The target is a ketosteroid isomerase-like protein from Pseudomonadota, or possibly one domain of it. Its site consists mainly of helices and loops, with exposed nonpolar side chains bordered by polar and charged ones. All structures and outcomes described here are computed: they are plausible predictions, untested by experiment.

Target sequence: MPKSKYAAYEAADPYFNLVRGALGDLVDGEHFFDIVADDVVYEVLYDLGWPRVIKGRTGLMAAFKGYVDNIALQSADKLITHETKTGCVIEYEVHGTILATGVKYNNRFCSIIKIENRKITHWRDYMDSHAAWSAMTGKQ

Starting minibinder sequence: MIFKFFFAVTKDALSEEEFKKAAKRLLKHAVERTKESKKGNKKEKKKEIKETIREFKQALKEFKEFKKKKQ

Predicted structure:
């Protein structure tokens, strides 16, 4: 594969590839950042110091830069896709390492996705916030 | 910035000592990533590493100031 213009984000490639694969027939674009709308609204419904709402592809890329600086994903799997009238709901797992603590990080997501004109226009994330917090802090 | 995300998640949970230890690990990984990158020449990588070290020191200072205000 040619080098991606998103090479700086490669630590999250397992997630990007899983999502792109899950949505392949519904969206246009080669990479996760290409299949989101320019004005995407990305909601993060877990309290871990992230903004609750991230607006725009540029803002989303900035958030993921913070992610890959702290978390290196090894795999993503256990995908279940539920079609909806306006897009889909996907369930999936991510598996990685927290760079600051060396702790293994495993989580399961439920993401509610709205698709318009072959692009993601809205994304709402739920996950086990305690698992993420515990891995990031090294605490229970 | 590399350390801003970690600070935001951990500021209420970690002591100054715990944060410093974890931040040193982040610094090590960031430096290794820069050295192993196919992007940039030796001079550009050296500059990036110096900037990362500056950010590390600033993050430690900000964390210490945060903890003083919580006393």
């Amino acid at each position: 594969m040619p080098k991606s213009k998103y090479a700086a984000y490669e630590a999250a490639d397992p997630y990007f590839n899983l999502v792109r694969g899950a949505l392949g027939d519904l969206v246009d674009g080669e990479h996760f950042f290409d299949i989101v709308a320019d004005d995407v609204v990305y909601e993060v419904l877990y309290d871990l110091g992230w903004p609750r709402v991230i607006k725009g592809r540029t803002g989303l890329m900035a958030a993921f830069k913070g992610y890959v600086d702290n978390i290196a994903l090894q795999s993503a799997d256990k995908l279940i896709t539920h079609e909806t009238k306006t897009g889909c709901v996907i369930e999936y797992e991510v598996h990685g390492t927290i760079l600051a603590t060396g702790v293994k990080y495993n989580n399961r997501f439920c993401s509610i996705i709205k698709i318009e004109n072959r692009k993601i226009t809205h994304w709402r994330d739920y996950m086990d916030s305690h698992a993420a917090w515990s891995a990031m802090t090294g605490k229970q | 910035m590399i350390f801003k995300f970690f600070f935001a998640v951990t500021k209420d949970a970690l002591s100054e000592e715990e944060f410093k230890k974890a931040a040193k690990r982040l610094l090590k990984h960031a430096v290794e990533r820069t050295k192993e990158s196919k992007k940039g020449n030796k001079k550009e990588k050296k500059k990036e590493i110096k900037e990362t070290i500056r950010e590390f020191k600033q993050a430690l200072k900000e964390f210490k100031e945060f903890k003083k205000k919580k006393q």

The binder begins with helix 1 against target L48, W50, M136 and T137, and helix 2 along target D69, N70 and L99 to T101. Each mutant is built on, and compared with, the baseline, meaning the best design so far.

If we introduce K39Y, we see tighter predicted binding. The lysine, in a binder loop, has no steady target contact, whereas the tyrosine packs on target K3 and A7. Its ring probably offers a broad surface for the alanine methyl and the aliphatic stem of the lysine. This mutant becomes the baseline.

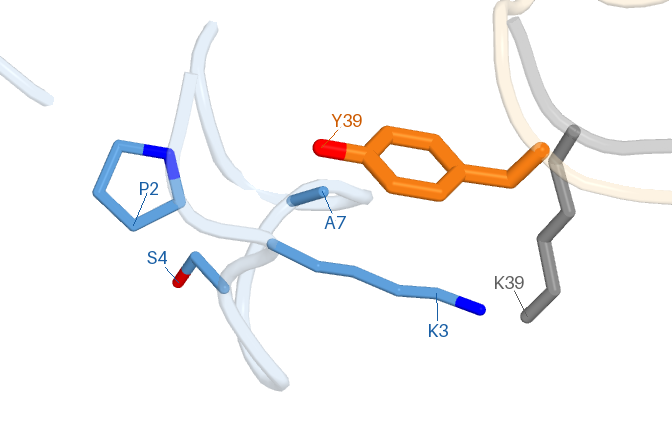
K39Y beside target P2, K3, S4 and A7, with the old side chain gray, the new one orange and target residues blue, as in all close-ups. Dashes in these pictures mark polar contacts in a single prediction; a bond that most other predictions lack is treated as absent in the text.

Where F6E and R25I are made, predicted affinity falls sharply, and the mutant has no reliable pose. In the baseline, F6 in helix 1 packs on target A100 and M136, while R25 in helix 2 lies against target A100 and T101 and hydrogen-bonds to the A100 backbone. Glutamate brings charge to a nonpolar contact and isoleucine cannot donate that bond, so either could be responsible.

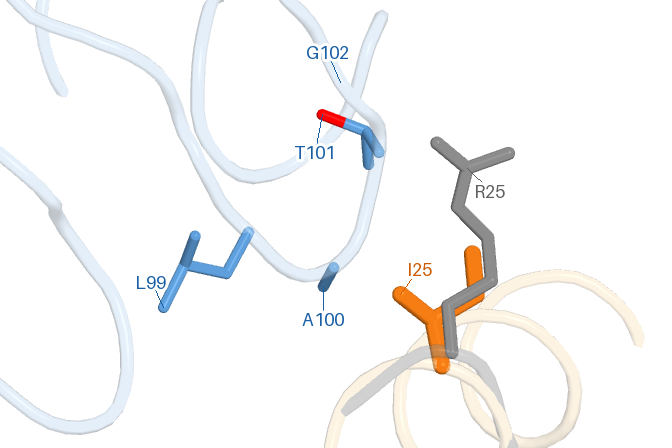
R25I, laid onto the baseline pose, near target L99, A100, T101 and G102.

For A8Y with L26T and H29L, the verdict is a severely impaired binder in the model, with no dependable placement. A8 only grazes target G49, but L26 packs on target N70, L99 and A100, and H29 both touches L99 and hydrogen-bonds to its backbone. A shorter residue at 26 and a nonpolar one at 29 plausibly loosen helix 2, although the added bulk at 8 may also matter.

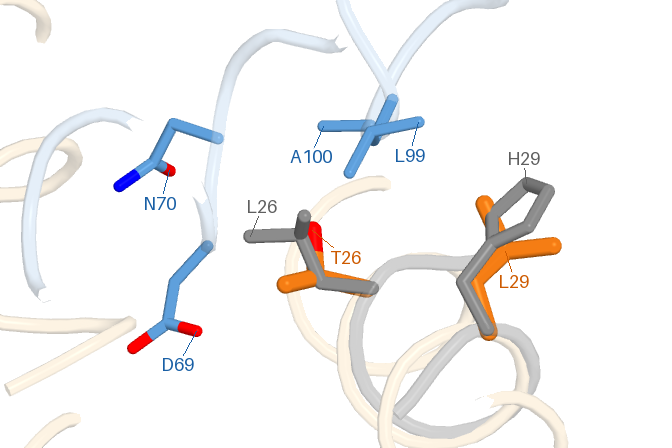
L26T and H29L with target D69, N70, L99 and A100.

Introducing M1R and E18Q gives looser predicted binding. The N-terminal methionine packs on target K65, and E18 in helix 2 forms a salt bridge with target K139; neither replacement holds a steady contact. Arginine may be repelled by the lysine, and glutamine lacks the charge for the bridge. A few contacts gained elsewhere apparently fail to compensate.

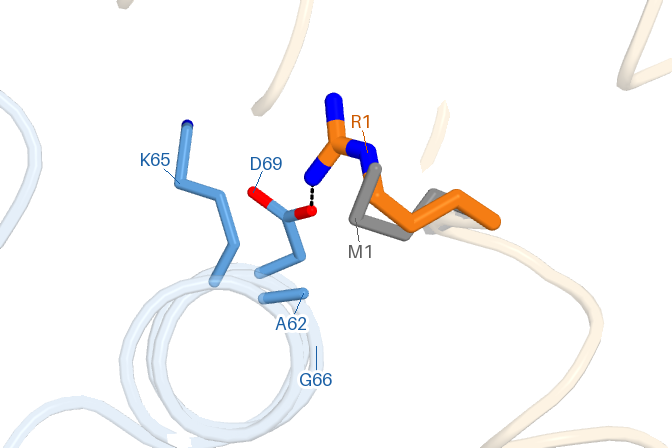
M1R near target A62, K65, G66 and D69.

With M1H, F5L, L26M and K38I, computed affinity drops steeply and no pose can be trusted. Baseline M1 touches target K65 and K38 hardly reaches the target, but F5 packs on target W50, G66, N70 and M136. Shrinking this ring while reshaping the residue at 26 disturbs nonpolar packing on both helices, a likely but unproven cause.

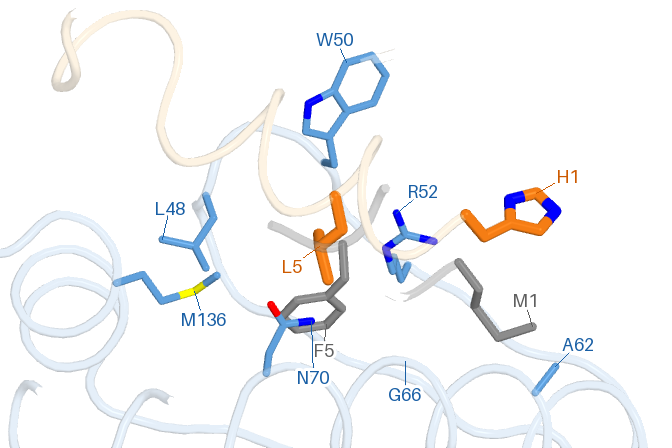
F5L and M1H with target L48, W50, R52, A62, G66, N70 and M136.

The mutant carrying M1Y, T10M, E18F and H29V is predicted to be a far poorer binder, again without a credible pose. It alters the packing of M1 on target K65 and of T10 on target T137, and removes the side chains that bond to target K139 and the L99 backbone. Losing both polar links could explain the result, but the four mutations cannot be separated.

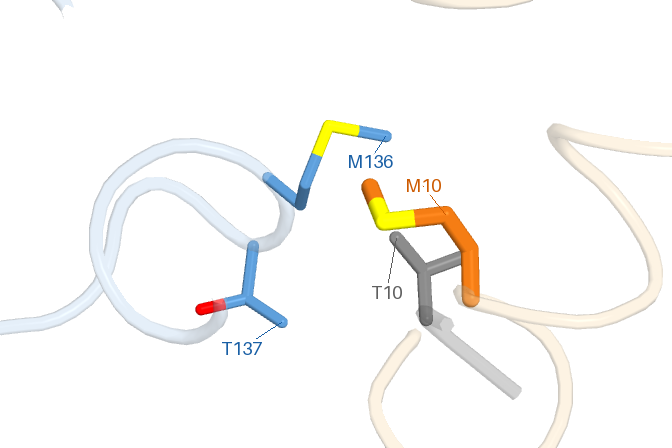
T10M beside target M136 and T137.

If we introduce A13E and A22R, modelled binding weakens. E13, in the loop after helix 1, retains alanine's packing on target W133 and T137 and adds K139. R22 exchanges target A100 for T101 and a hydrogen bond to the M136 backbone. However, binder F6 loses target A100 and M136, and binder L14 loses T137, suggesting that the longer side chains displace useful nonpolar packing.

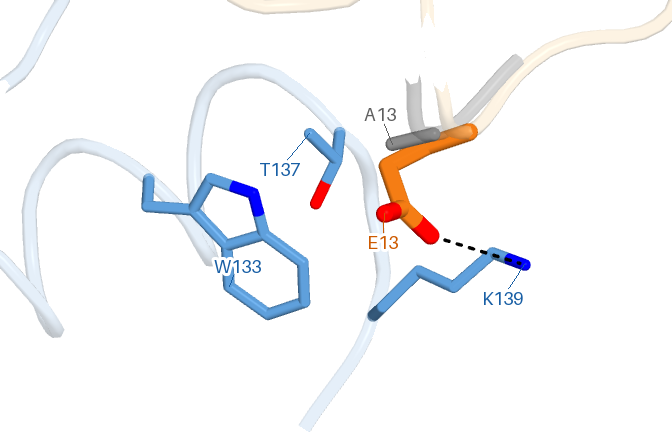
A13E with target W133, T137 and K139.

Where V9I and A13G are made, predicted affinity climbs. Isoleucine presents one more carbon to the same partners, target L48 and M136. Glycine gives up packing on target W133 and T137, and its backbone hydrogen-bonds to K139. Binder F5 also gains target Y67, and T10 gains M136, so helix 1 may seat more closely. Both mutations are carried forward.

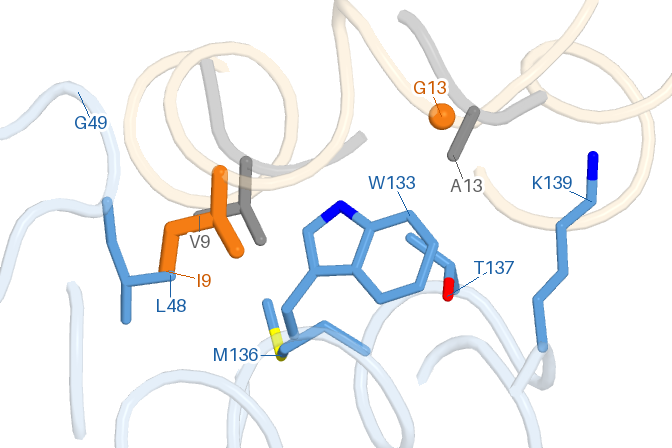
V9I and A13G with target L48, G49, W133, M136, T137 and K139.

G13A with E18D and L26V yields a much weaker predicted binder whose position is unresolved. G13 and E18 both engage target K139 in the baseline. Since earlier baselines accommodate alanine at 13, suspicion falls more on the two shortened side chains: aspartate may not reach K139, and valine may not span target N70, L99 and A100.

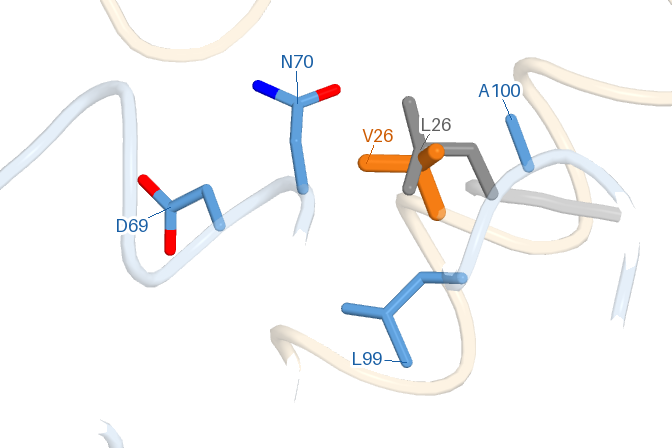
L26V near target D69, N70, L99 and A100.

On introducing F5Y, I9V, E18I and A22V, we see far looser predicted binding in a different pose. Y5 has none of phenylalanine's steady contacts, and V9 leaves target L48 and M136 to brush R124. Residue 18 moves from target K139 to H82, and residue 22 from A100 to E91 and C110. A hydroxyl in the snug site at 5, or the lost salt bridge, could disfavor the original arrangement.

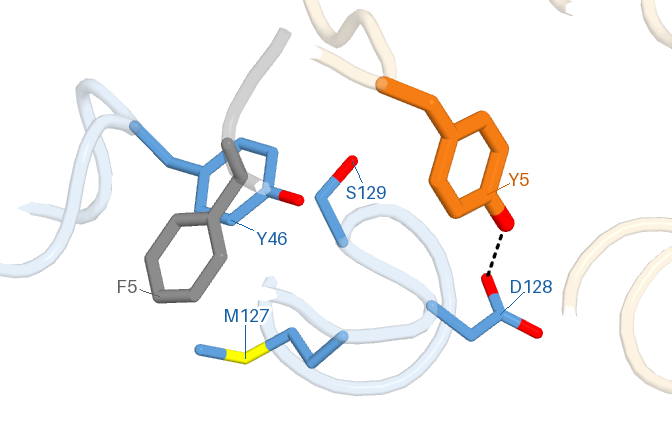
F5Y, with the baseline binder laid onto the mutant's pose, near target Y46, M127, D128 and S129.

Where I2A alone is made, predicted affinity is essentially preserved. Both residues, at the start of helix 1, pack on target D69 and hydrogen-bond to N70 through their backbone, so the larger side chain seems dispensable. The baseline is unchanged.

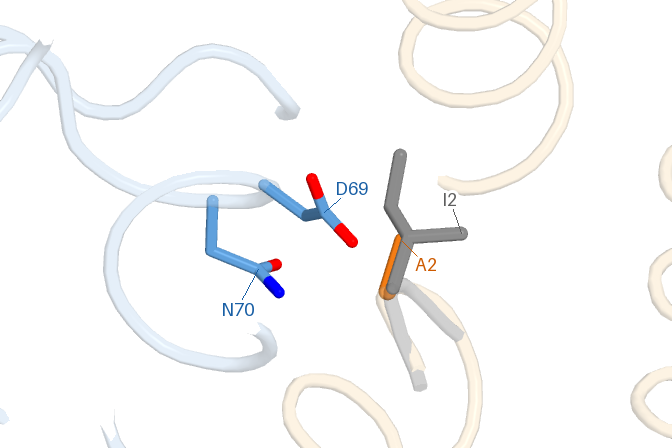
I2A beside target D69 and N70.

For K4M with F6Y and T10V, the predicted verdict is an improved binder. Position 4 has no steady contact before or after. Y6 still packs on target A100 and M136 and adds a hydrogen bond to the M136 backbone, presumably through its hydroxyl. V10 keeps target M136 and T137, with a methyl replacing threonine's hydroxyl. Either change could help, even though binder F5 loses M136. All three enter the baseline.

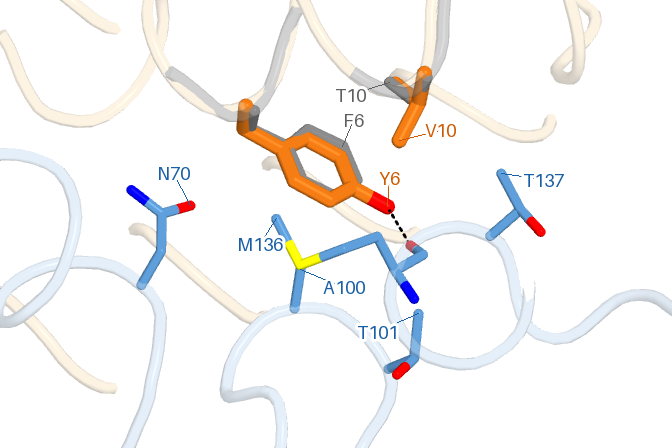
F6Y and T10V with target N70, A100, T101, M136 and T137.

If we introduce K24L, computed binding holds about steady. Neither residue at this helix 2 position engages the target, and a new contact between binder I9 and target W50 brings no evident benefit. The mutation is not retained.

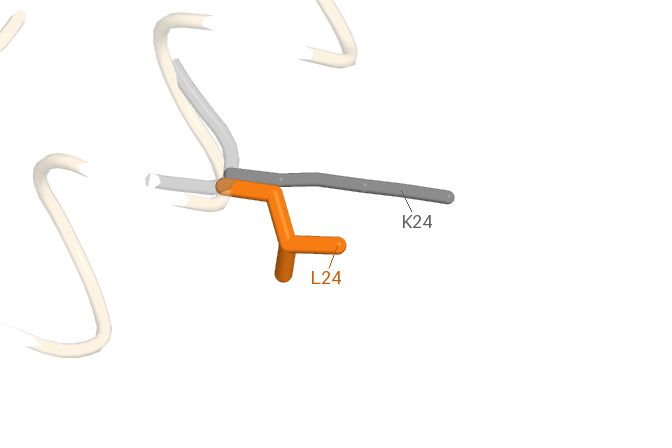
K24L, with no target residue close enough to draw.

With V10I, L14F, R25K and R33N, predicted affinity plunges and no convincing pose remains. The first two enlarge side chains already resting on target T137. The others replace arginines: R25 hydrogen-bonds to the target L99 backbone, while R33 bonds to the V68 backbone and forms a salt bridge with D69. Crowding and the loss of long, branched hydrogen-bond donors are both possible causes.

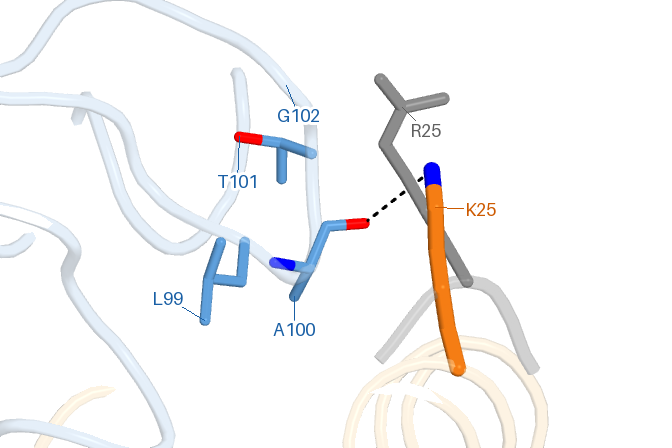
R25K near target L99, A100, T101 and G102.

The A23S mutant is an equivalent binder by prediction. Neither alanine nor serine at this point in helix 2 makes steady target contact, so the hydroxyl adds nothing apparent and is not kept.

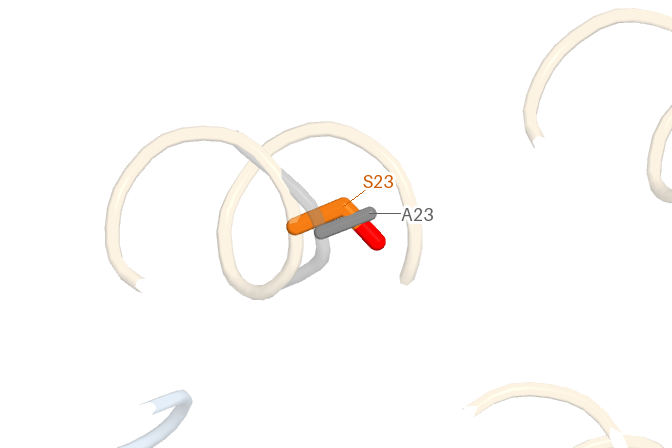
A23S, with no target residue near enough to show.

Introducing A22M and Y39F leads to looser modelled binding. M22 adds target T101 to its contact with A100. F39 retains target K3 but loses A7, along with the hydrogen bond that Y39 makes to target E10 in this baseline. The tyrosine hydroxyl may therefore help position the loop, though methionine could share the blame.

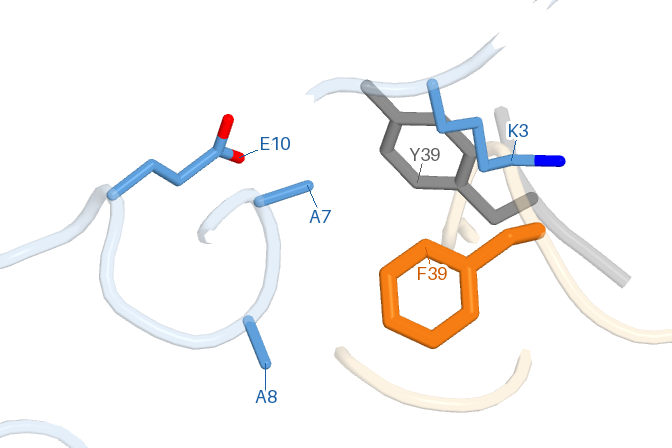
Y39F with target K3, A7, A8 and E10.

Where I2A, A22N, A30L and K69A are made, predicted affinity rises. A2 and N22 preserve their predecessors' contacts, and binder position 69, in helix 3, stays clear of the target. L30 extends from helix 2 to pack on target D69, which alanine does not reach, while binder F5 and L26 regain target M136 and L99, respectively. The leucine is a plausible contributor but is not tested alone. All four are carried forward.

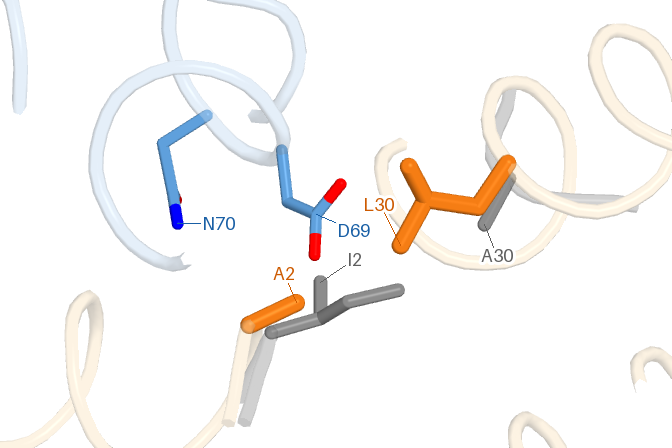
I2A and A30L beside target D69 and N70.

For L30S with R33Y and K38F, the model's verdict is a greatly impaired binder. S30 no longer packs on target D69. Y33 forfeits the D69 salt bridge and the V68 backbone bond, only skimming target A7 and E10. F38 merely brushes target M1, where lysine has no steady contact. Releasing D69 from both helix 2 residues probably accounts for much of the loss.

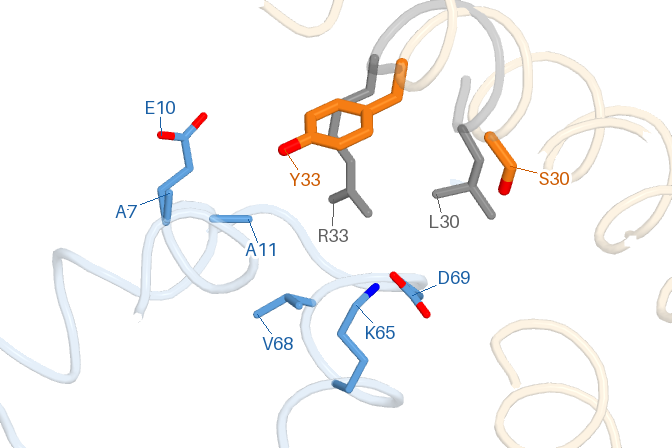
R33Y and L30S with target A7, E10, A11, K65, V68 and D69.

The best design combines I2A, K4M, F6Y, V9I, T10V, A13G, A22N, A30L, K39Y and K69A. It is predicted to bind far better than the starting design, with a confidently modelled interface.

Final sequence: MAFMFYFAIVKDGLSEEEFKKNAKRLLKHLVERTKESKYGNKKEKKKEIKETIREFKQALKEFKEFKKAKQ

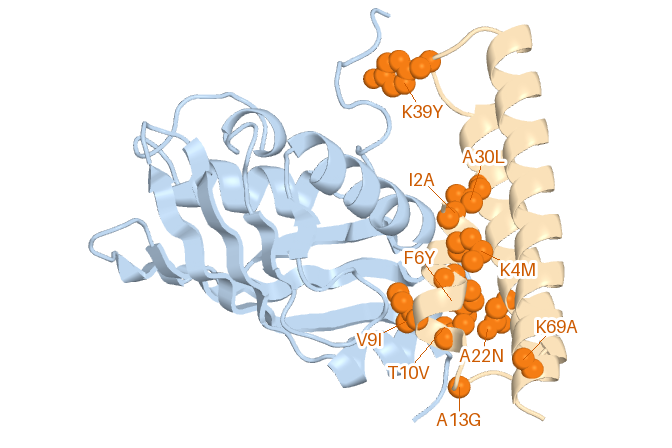
The final complex, with the target pale blue, the binder pale orange and side chains that differ from the start as orange spheres.

The predictions favor a closely fitted, largely nonpolar face on helix 1: F5 against target W50, G66, Y67, N70 and M136, I9 against L48 and M136, and V10 against M136 and T137. Tyrosine suits binder position 6, where it can both pack and bond to the target backbone. On helix 2, they favor L26 against target N70, L99 and A100, with R25 and H29 along the same target loop, and L30 and R33 at target D69. At the edges, they favor G13 and an acidic E18 for target K139, and Y39 for target K3, A7 and E10.

Binder positions 2, 23 and 24 tolerate the substitutions tried. The predictions argue against replacing F5 or L26, placing charge at 6, putting long side chains at 13 or 22, or giving up E18, R25, H29 or R33. These cautions come from combined mutations, so the cost of each alone remains uncertain.